# Refining a nanobody against the protease inhibitor Inh

The target is the protease inhibitor Inh from Burkholderiaceae.

Target sequence: MKILKSIPLGCALIVFSHSVGAFSHSFNGEWDWRDAPISRTFSVDLKQHGRKLRGQYCAVAQNGNRVDCDDEENSNIEGDIDAAGQSATVSFSSFFGAKNGKAKIKMSDGRLIWHIIKNPTGGEFYAPSDAILDRH

Starting nanobody, numbered sequentially rather than by an antibody scheme: EVQLVESGGGLVQPGGSLTLSCAASGFTVSNRIMAWYRQAPGKKRELVAFIRGSDRTNYMDSVKGRFTISRDNAKNSVYLQMNSLRAEDTAVYYCAALRRPTRDFSWGQGTLVTVSS

All structures and outcomes here are computed predictions, and none has been confirmed by experiment.

## Round 1: S54N, R100S and R103F

The variant with S54N, R100S and R103F is predicted to bind worse than the starting design. In the binder's CDR3, R100 gives up a salt bridge to target D71. F103 lies against target F95 and F96 but cannot make arginine's hydrogen bonds to the backbone of V67, C69 and F95. In CDR2, N54 gains contact with target E73. The polar losses may outweigh the new packing, though no single substitution can be blamed. None is kept.

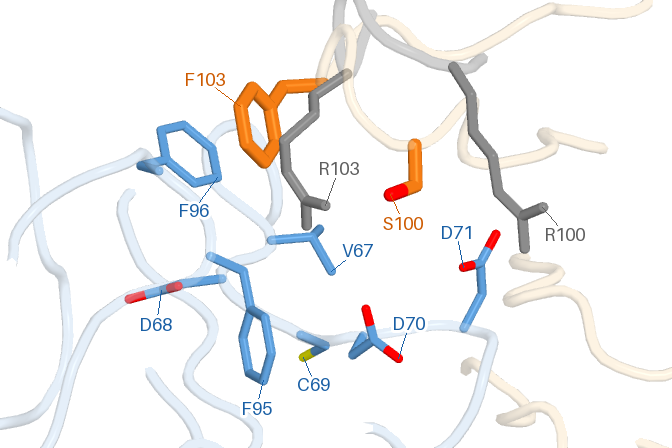
R103F and R100S, with old side chains in gray, new ones in orange, and target residues including D71, F95 and F96 in blue. Here and below, any dashes link polar atoms that lie close in one sampled model; the text counts only contacts that most of the models share.

## Round 2: R32K

With R32K, the binder is expected to track the starting design closely. Arginine and lysine at this CDR1 position both merely graze target D71, so little changes locally. A salt bridge appears between binder R100 and target D70 without evident benefit, and R32 stays.

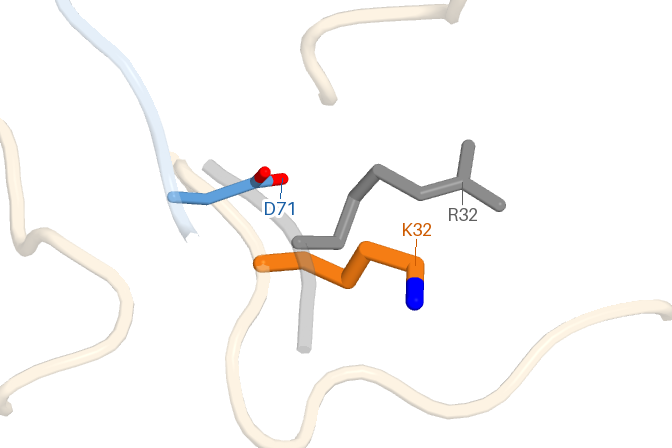
R32K beside target D71.

## Round 3: R32N

For this binder, R32N is modelled as binding-neutral. The backbone of N32 hydrogen-bonds to target D71 and binder R100 again pairs with target D70, while binder F105 leaves target V67. A positive charge at position 32 appears dispensable, but the substitution is not adopted.

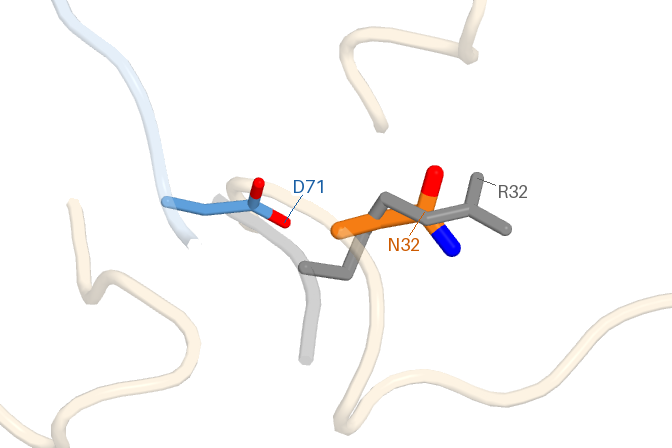
R32N beside target D71.

## Round 4: R56Y and R103M

Applied together, R56Y and R103M are predicted to be neutral for binding. In CDR2, R56 forms salt bridges with target E30, D32 and D45; tyrosine still rests against E30 and hydrogen-bonds to D32 and S43. Binder M103 loses the bonds to the target backbone but contacts F95 and F96. The new interactions may roughly repay the old, and the starting design remains the best design so far.

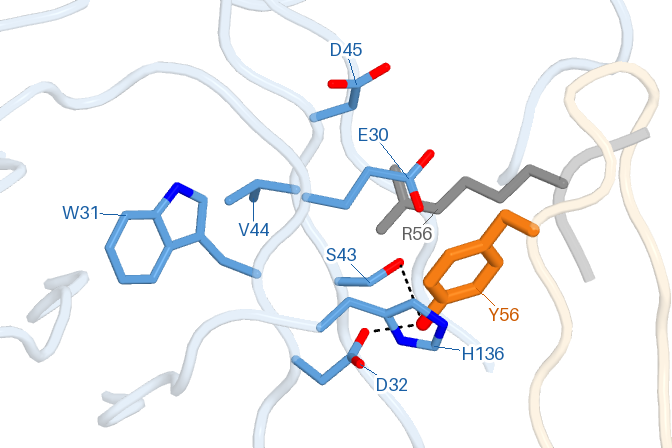
R56Y among target residues including E30, D32, S43 and D45.

## Round 5: N31K, F50M and R52Q

N31K, F50M and R52Q leave predicted affinity about the same. Binder F50, in CDR2, covers a nonpolar patch of target C58, V60 and C69, whereas methionine reaches V60 and V67. Binder Q52 retains arginine's contact with target C58, and position 31 stays peripheral. Another hydrophobic side chain seems acceptable at 50 in this combination, which is not carried forward.

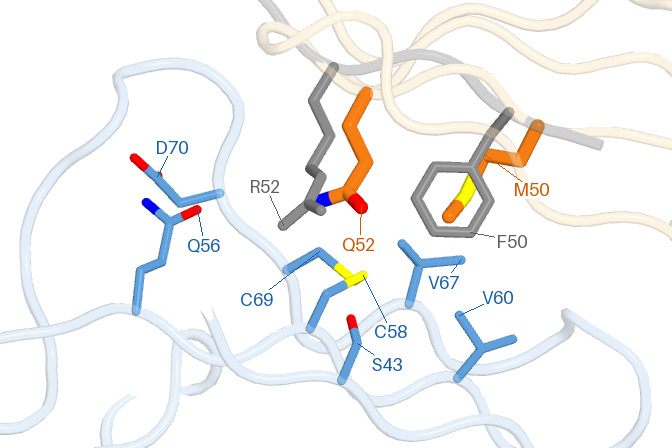
F50M and R52Q near target C58, V60, V67 and C69.

## Round 6: I33K

The computed outcome of I33K is a large loss of binding. In CDR1, isoleucine sits against target C69 and D71. Lysine forms a salt bridge with D71 and a hydrogen bond to the C69 backbone, while binder R103 loses its bond to the backbone of target V67. Stripping water from a charged group here may cost more than the new bonds return. I33 stays.

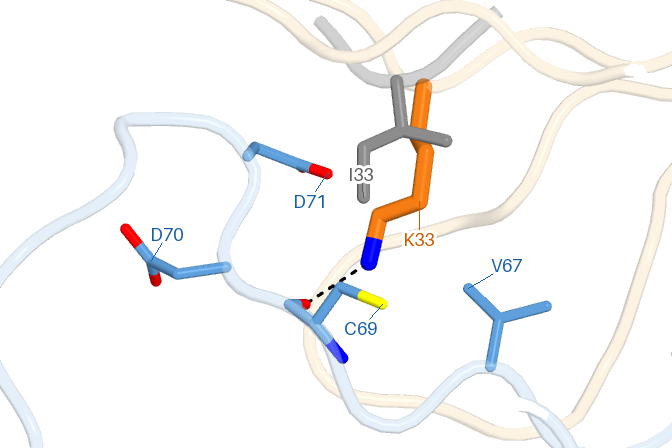
I33K with target V67, C69, D70 and D71.

## Round 7: D55R

The D55R variant is predicted to bind the target better. Neither side chain at this CDR2 position holds a lasting contact with the target, although binder F50 now reaches target V67. Direct contacts therefore explain little. One plausible inference is that swapping a negative charge for a positive one suits the acidic surface nearby. This variant becomes the best design so far.

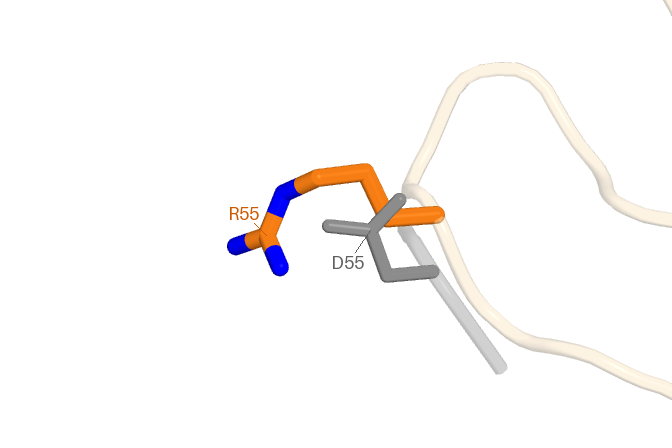
D55R, with no target residue close enough to be drawn.

## Round 8: N58K

With N58K added, the binder is expected to underperform the best design so far. In CDR2, asparagine only brushes target C58, while lysine makes a salt bridge to target D32. Elsewhere, binder F50 leaves target V67, binder G53 loses its backbone bond to target D71, and binder S54 stops packing against target E73. The new ion pair may come at the expense of the loop's fit in this sequence, and the variant is set aside.

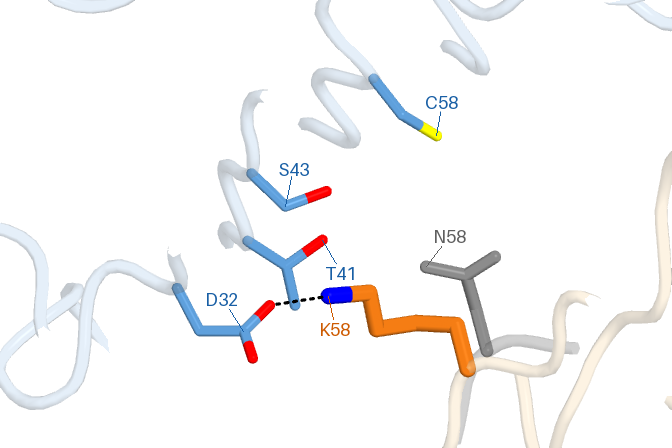
N58K with target D32, T41, S43 and C58.

## Round 9: N31D, S54D and R56E

For this binder, N31D, S54D and R56E greatly hinder predicted binding. Binder R56 loses its salt bridges to target E30, D45 and E73, and the glutamate replacing it sits near the like charge of E30. Binder D54 lets go of target E73, while D31 remains marginal. Repulsion from an acidic surface is the likely cause, though the individual effects cannot be separated. All are discarded.

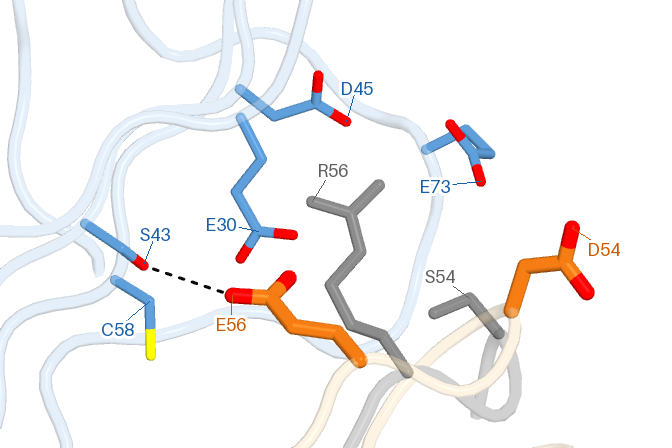
R56E and S54D near target E30, D45 and E73.

## Round 10: P101S

Applied to the best design so far, P101S is predicted to be neutral. Neither residue at this CDR3 position engages the target consistently. Binder N31 gains packing against target E72 as binder R100 loses packing against target D71, apparently an even exchange. The variant is not adopted.

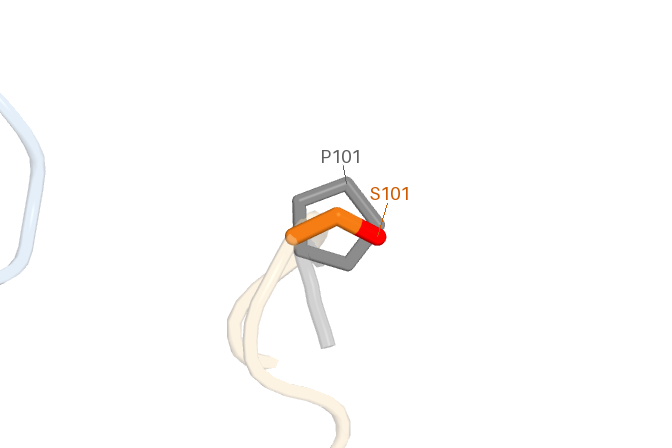
P101S, with no target residue within drawing range.

## Round 11: L98F

The L98F substitution leaves modelled affinity essentially unchanged. In CDR3, the larger ring presses against target D71, which leucine scarcely reaches, and the binder shifts on the target. Binder R52 gains bonds to target S43 and D45, but binder F50 loses target V67 and C69. Gains and losses seem to cancel, so the best design so far is unchanged.

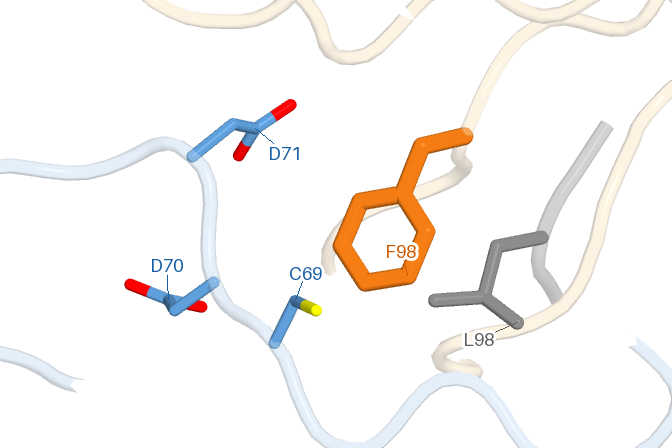
L98F with target C69, D70 and D71.

## Round 12: F50Y

The predicted outcome of F50Y is a large loss of binding. Phenylalanine contacts target C58, V60, V67 and C69. Tyrosine hydrogen-bonds to target T41 but retains only C58 and V60 of that patch, and binder G53 loses its backbone bond to target D71. Satisfying the added hydroxyl may draw the ring out of its hydrophobic seat. F50 stays.

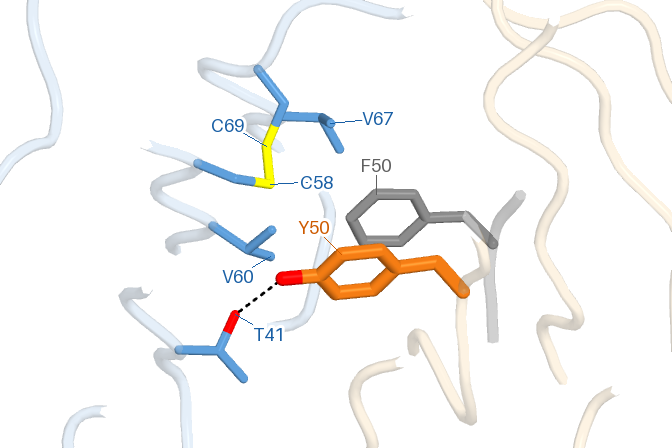
F50Y with target T41, C58, V60, V67 and C69.

## Round 13: T57A and N58K

The variant with T57A and N58K is predicted to bind better. In CDR2, K58 replaces a glancing contact with target C58 by salt bridges to target E30 and D32, and binder R55 now pairs with target D45. Position 57 makes no persistent contact before or after.

N58K alone is unfavorable on the same background in round 8, so T57A makes the difference, perhaps by letting the loop settle differently. Whether alanine would help alone is untested. Both substitutions join D55R in the best design so far.

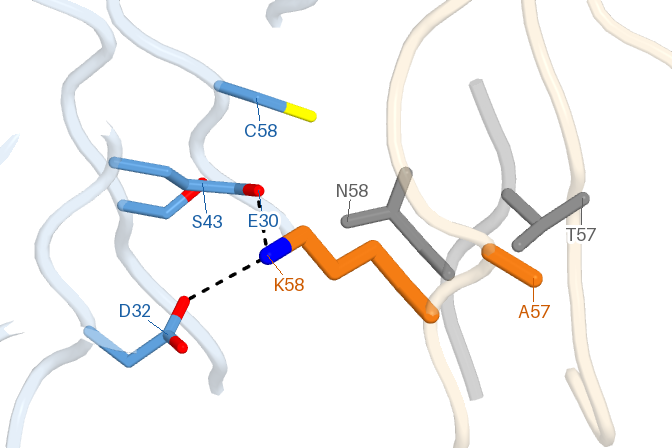
N58K and T57A with target E30, D32, S43 and C58.

## Round 14: R32I, R100Y and R103G

With R32I, R100Y and R103G, the binder is expected to fall far below the best design so far. Binder Y100 trades arginine's salt bridges to target D70, D71 and E72 for contact with F96 and a bond to the V67 backbone. Binder G103 loses arginine's hold on target V67, C69 and F96, while position 32 stays peripheral. The CDR3 losses are the likeliest explanation, and the set is dropped.

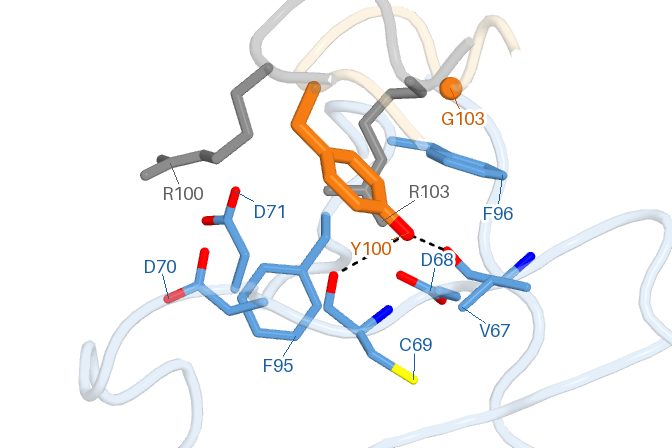
R100Y and R103G near target V67, C69, D70, D71 and F96.

## Round 15: L98F, P101S and T102N

For this binder, L98F, P101S and T102N together help predicted binding. Binder L98 only skims target C69, whereas F98 rests on target V67. Binder positions 101 and 102, previously unengaged, both meet target F96, and N102 hydrogen-bonds to the backbone of target N65.

CDR3 thus appears to fit this largely nonpolar region better. L98F and P101S are each neutral on an earlier background, but that does not isolate T102N as the cause. All three are carried forward.

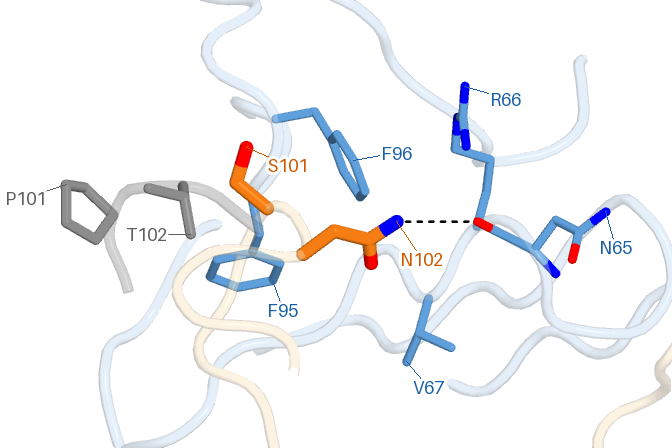
T102N and P101S near target N65, V67 and F96, with the old binder laid onto the new pose.

## Round 16: R52W and R100L

Applied together, R52W and R100L are predicted to be strongly detrimental to binding. Binder W52 keeps contact with target C58 and the D70 backbone but loses Q56 and C69. Binder L100 touches target D70 without arginine's salt bridge. The binder also shifts, separating its F50 from target V67 and C69. Nonpolar bulk seems a poor replacement for this pair of arginines, and both stay.

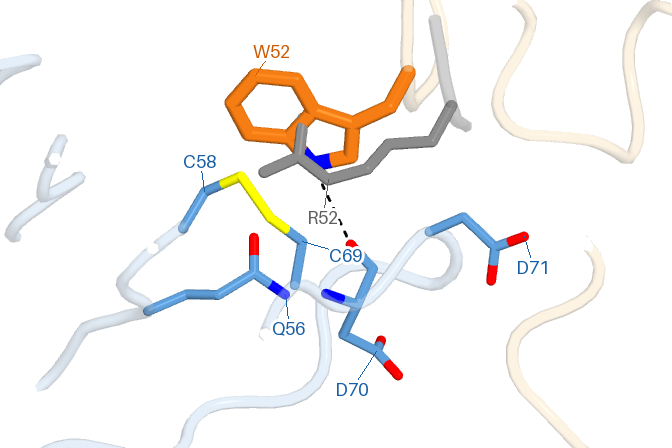
R52W with target Q56, C58, C69, D70 and D71.

## Round 17: R52G and S54M

R52G and S54M severely compromise computed affinity. Glycine removes the binder side chain that hydrogen-bonds to target Q56 and lies across C58 and C69. Binder M54 trades hydrogen bonds to target E73 for packing along S43 to D45, Q56 and Y57, while binder R55 loses its bonds to target D45 and Q56. Broader packing apparently cannot replace this polar network, and neither substitution is kept.

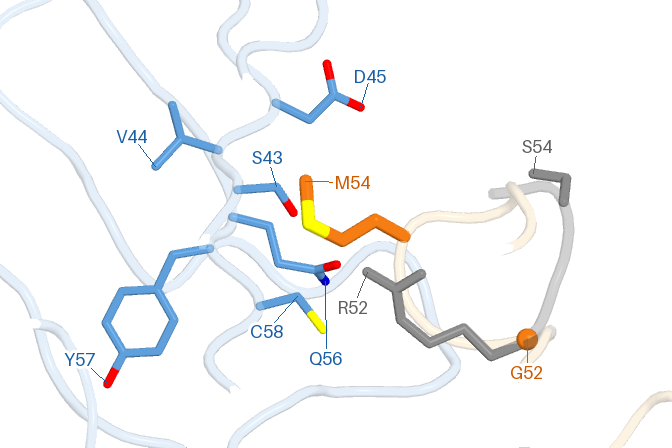
S54M and R52G near target D45, Q56 and C58, with the old binder superimposed on the new pose.

## Round 18: R52M, R55Q and R100L

The modelled outcome of R52M, R55Q and R100L is a large loss of binding. Binder M52 contacts target E73 instead of Q56, C58, C69 and D70. Binder Q55 loses the salt bridges to target D45 and E73, and binder L100 loses that to target D70. Binder R56 takes up D45 and E73, but this probably cannot offset so much lost positive charge. The set is discarded.

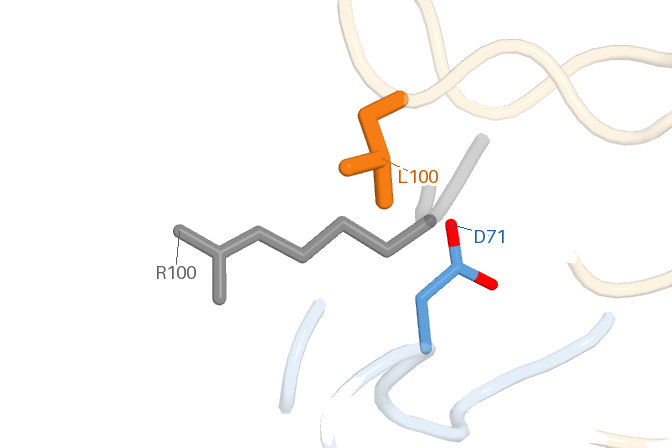
R100L beside target D71, with the old binder overlaid on the new pose.

## The final design

The best design overall carries D55R, T57A, N58K, L98F, P101S and T102N. It is predicted to bind far better than the starting design, with a confidently modelled interface.

Final sequence: EVQLVESGGGLVQPGGSLTLSCAASGFTVSNRIMAWYRQAPGKKRELVAFIRGSRRAKYMDSVKGRFTISRDNAKNSVYLQMNSLRAEDTAVYYCAAFRRSNRDFSWGQGTLVTVSS

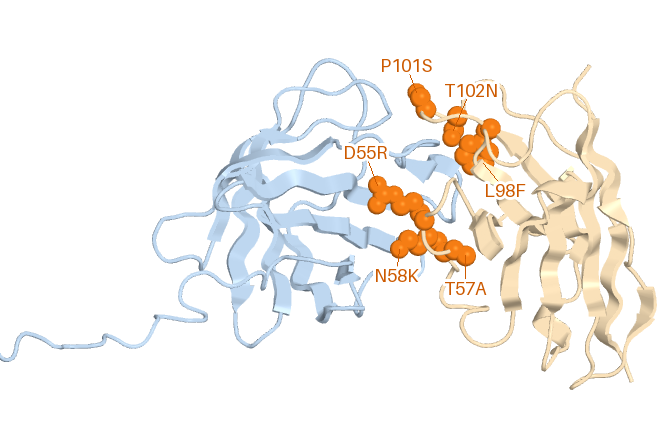
The whole final complex, with the target in pale blue, the binder in pale orange and side chains that differ from the start as orange spheres.

## What this target wants from a binder

The predictions favor a hydrophobic center bordered by positive charge. Binder F50 covers target C58, V60, V67 and C69, supported by F98 and by framework L47 and M60. Binder Y37 and L47 also bond to the target backbone at G64 and N63, though these framework positions are untested. Binder position 33 fares much better as isoleucine than as lysine.

Around that center, the predictions favor basic side chains: binder R55 faces target D45 and E73, R56 faces target E30, K58 faces target E30 and D32, and R100 faces target D70. K58 is favored in company with A57. Binder R52 combines packing with hydrogen bonds, and small polar residues complete the interface, with S54 at target E73 and S101 and N102 at target F96.

The predictions disfavor making CDR2 more acidic, adding a hydroxyl to F50 and placing lysine at 33. Every combination that removes R100 also fares worse. A new salt bridge or hydrogen bond is no guarantee of better predicted binding, since it may cost the contacts around it.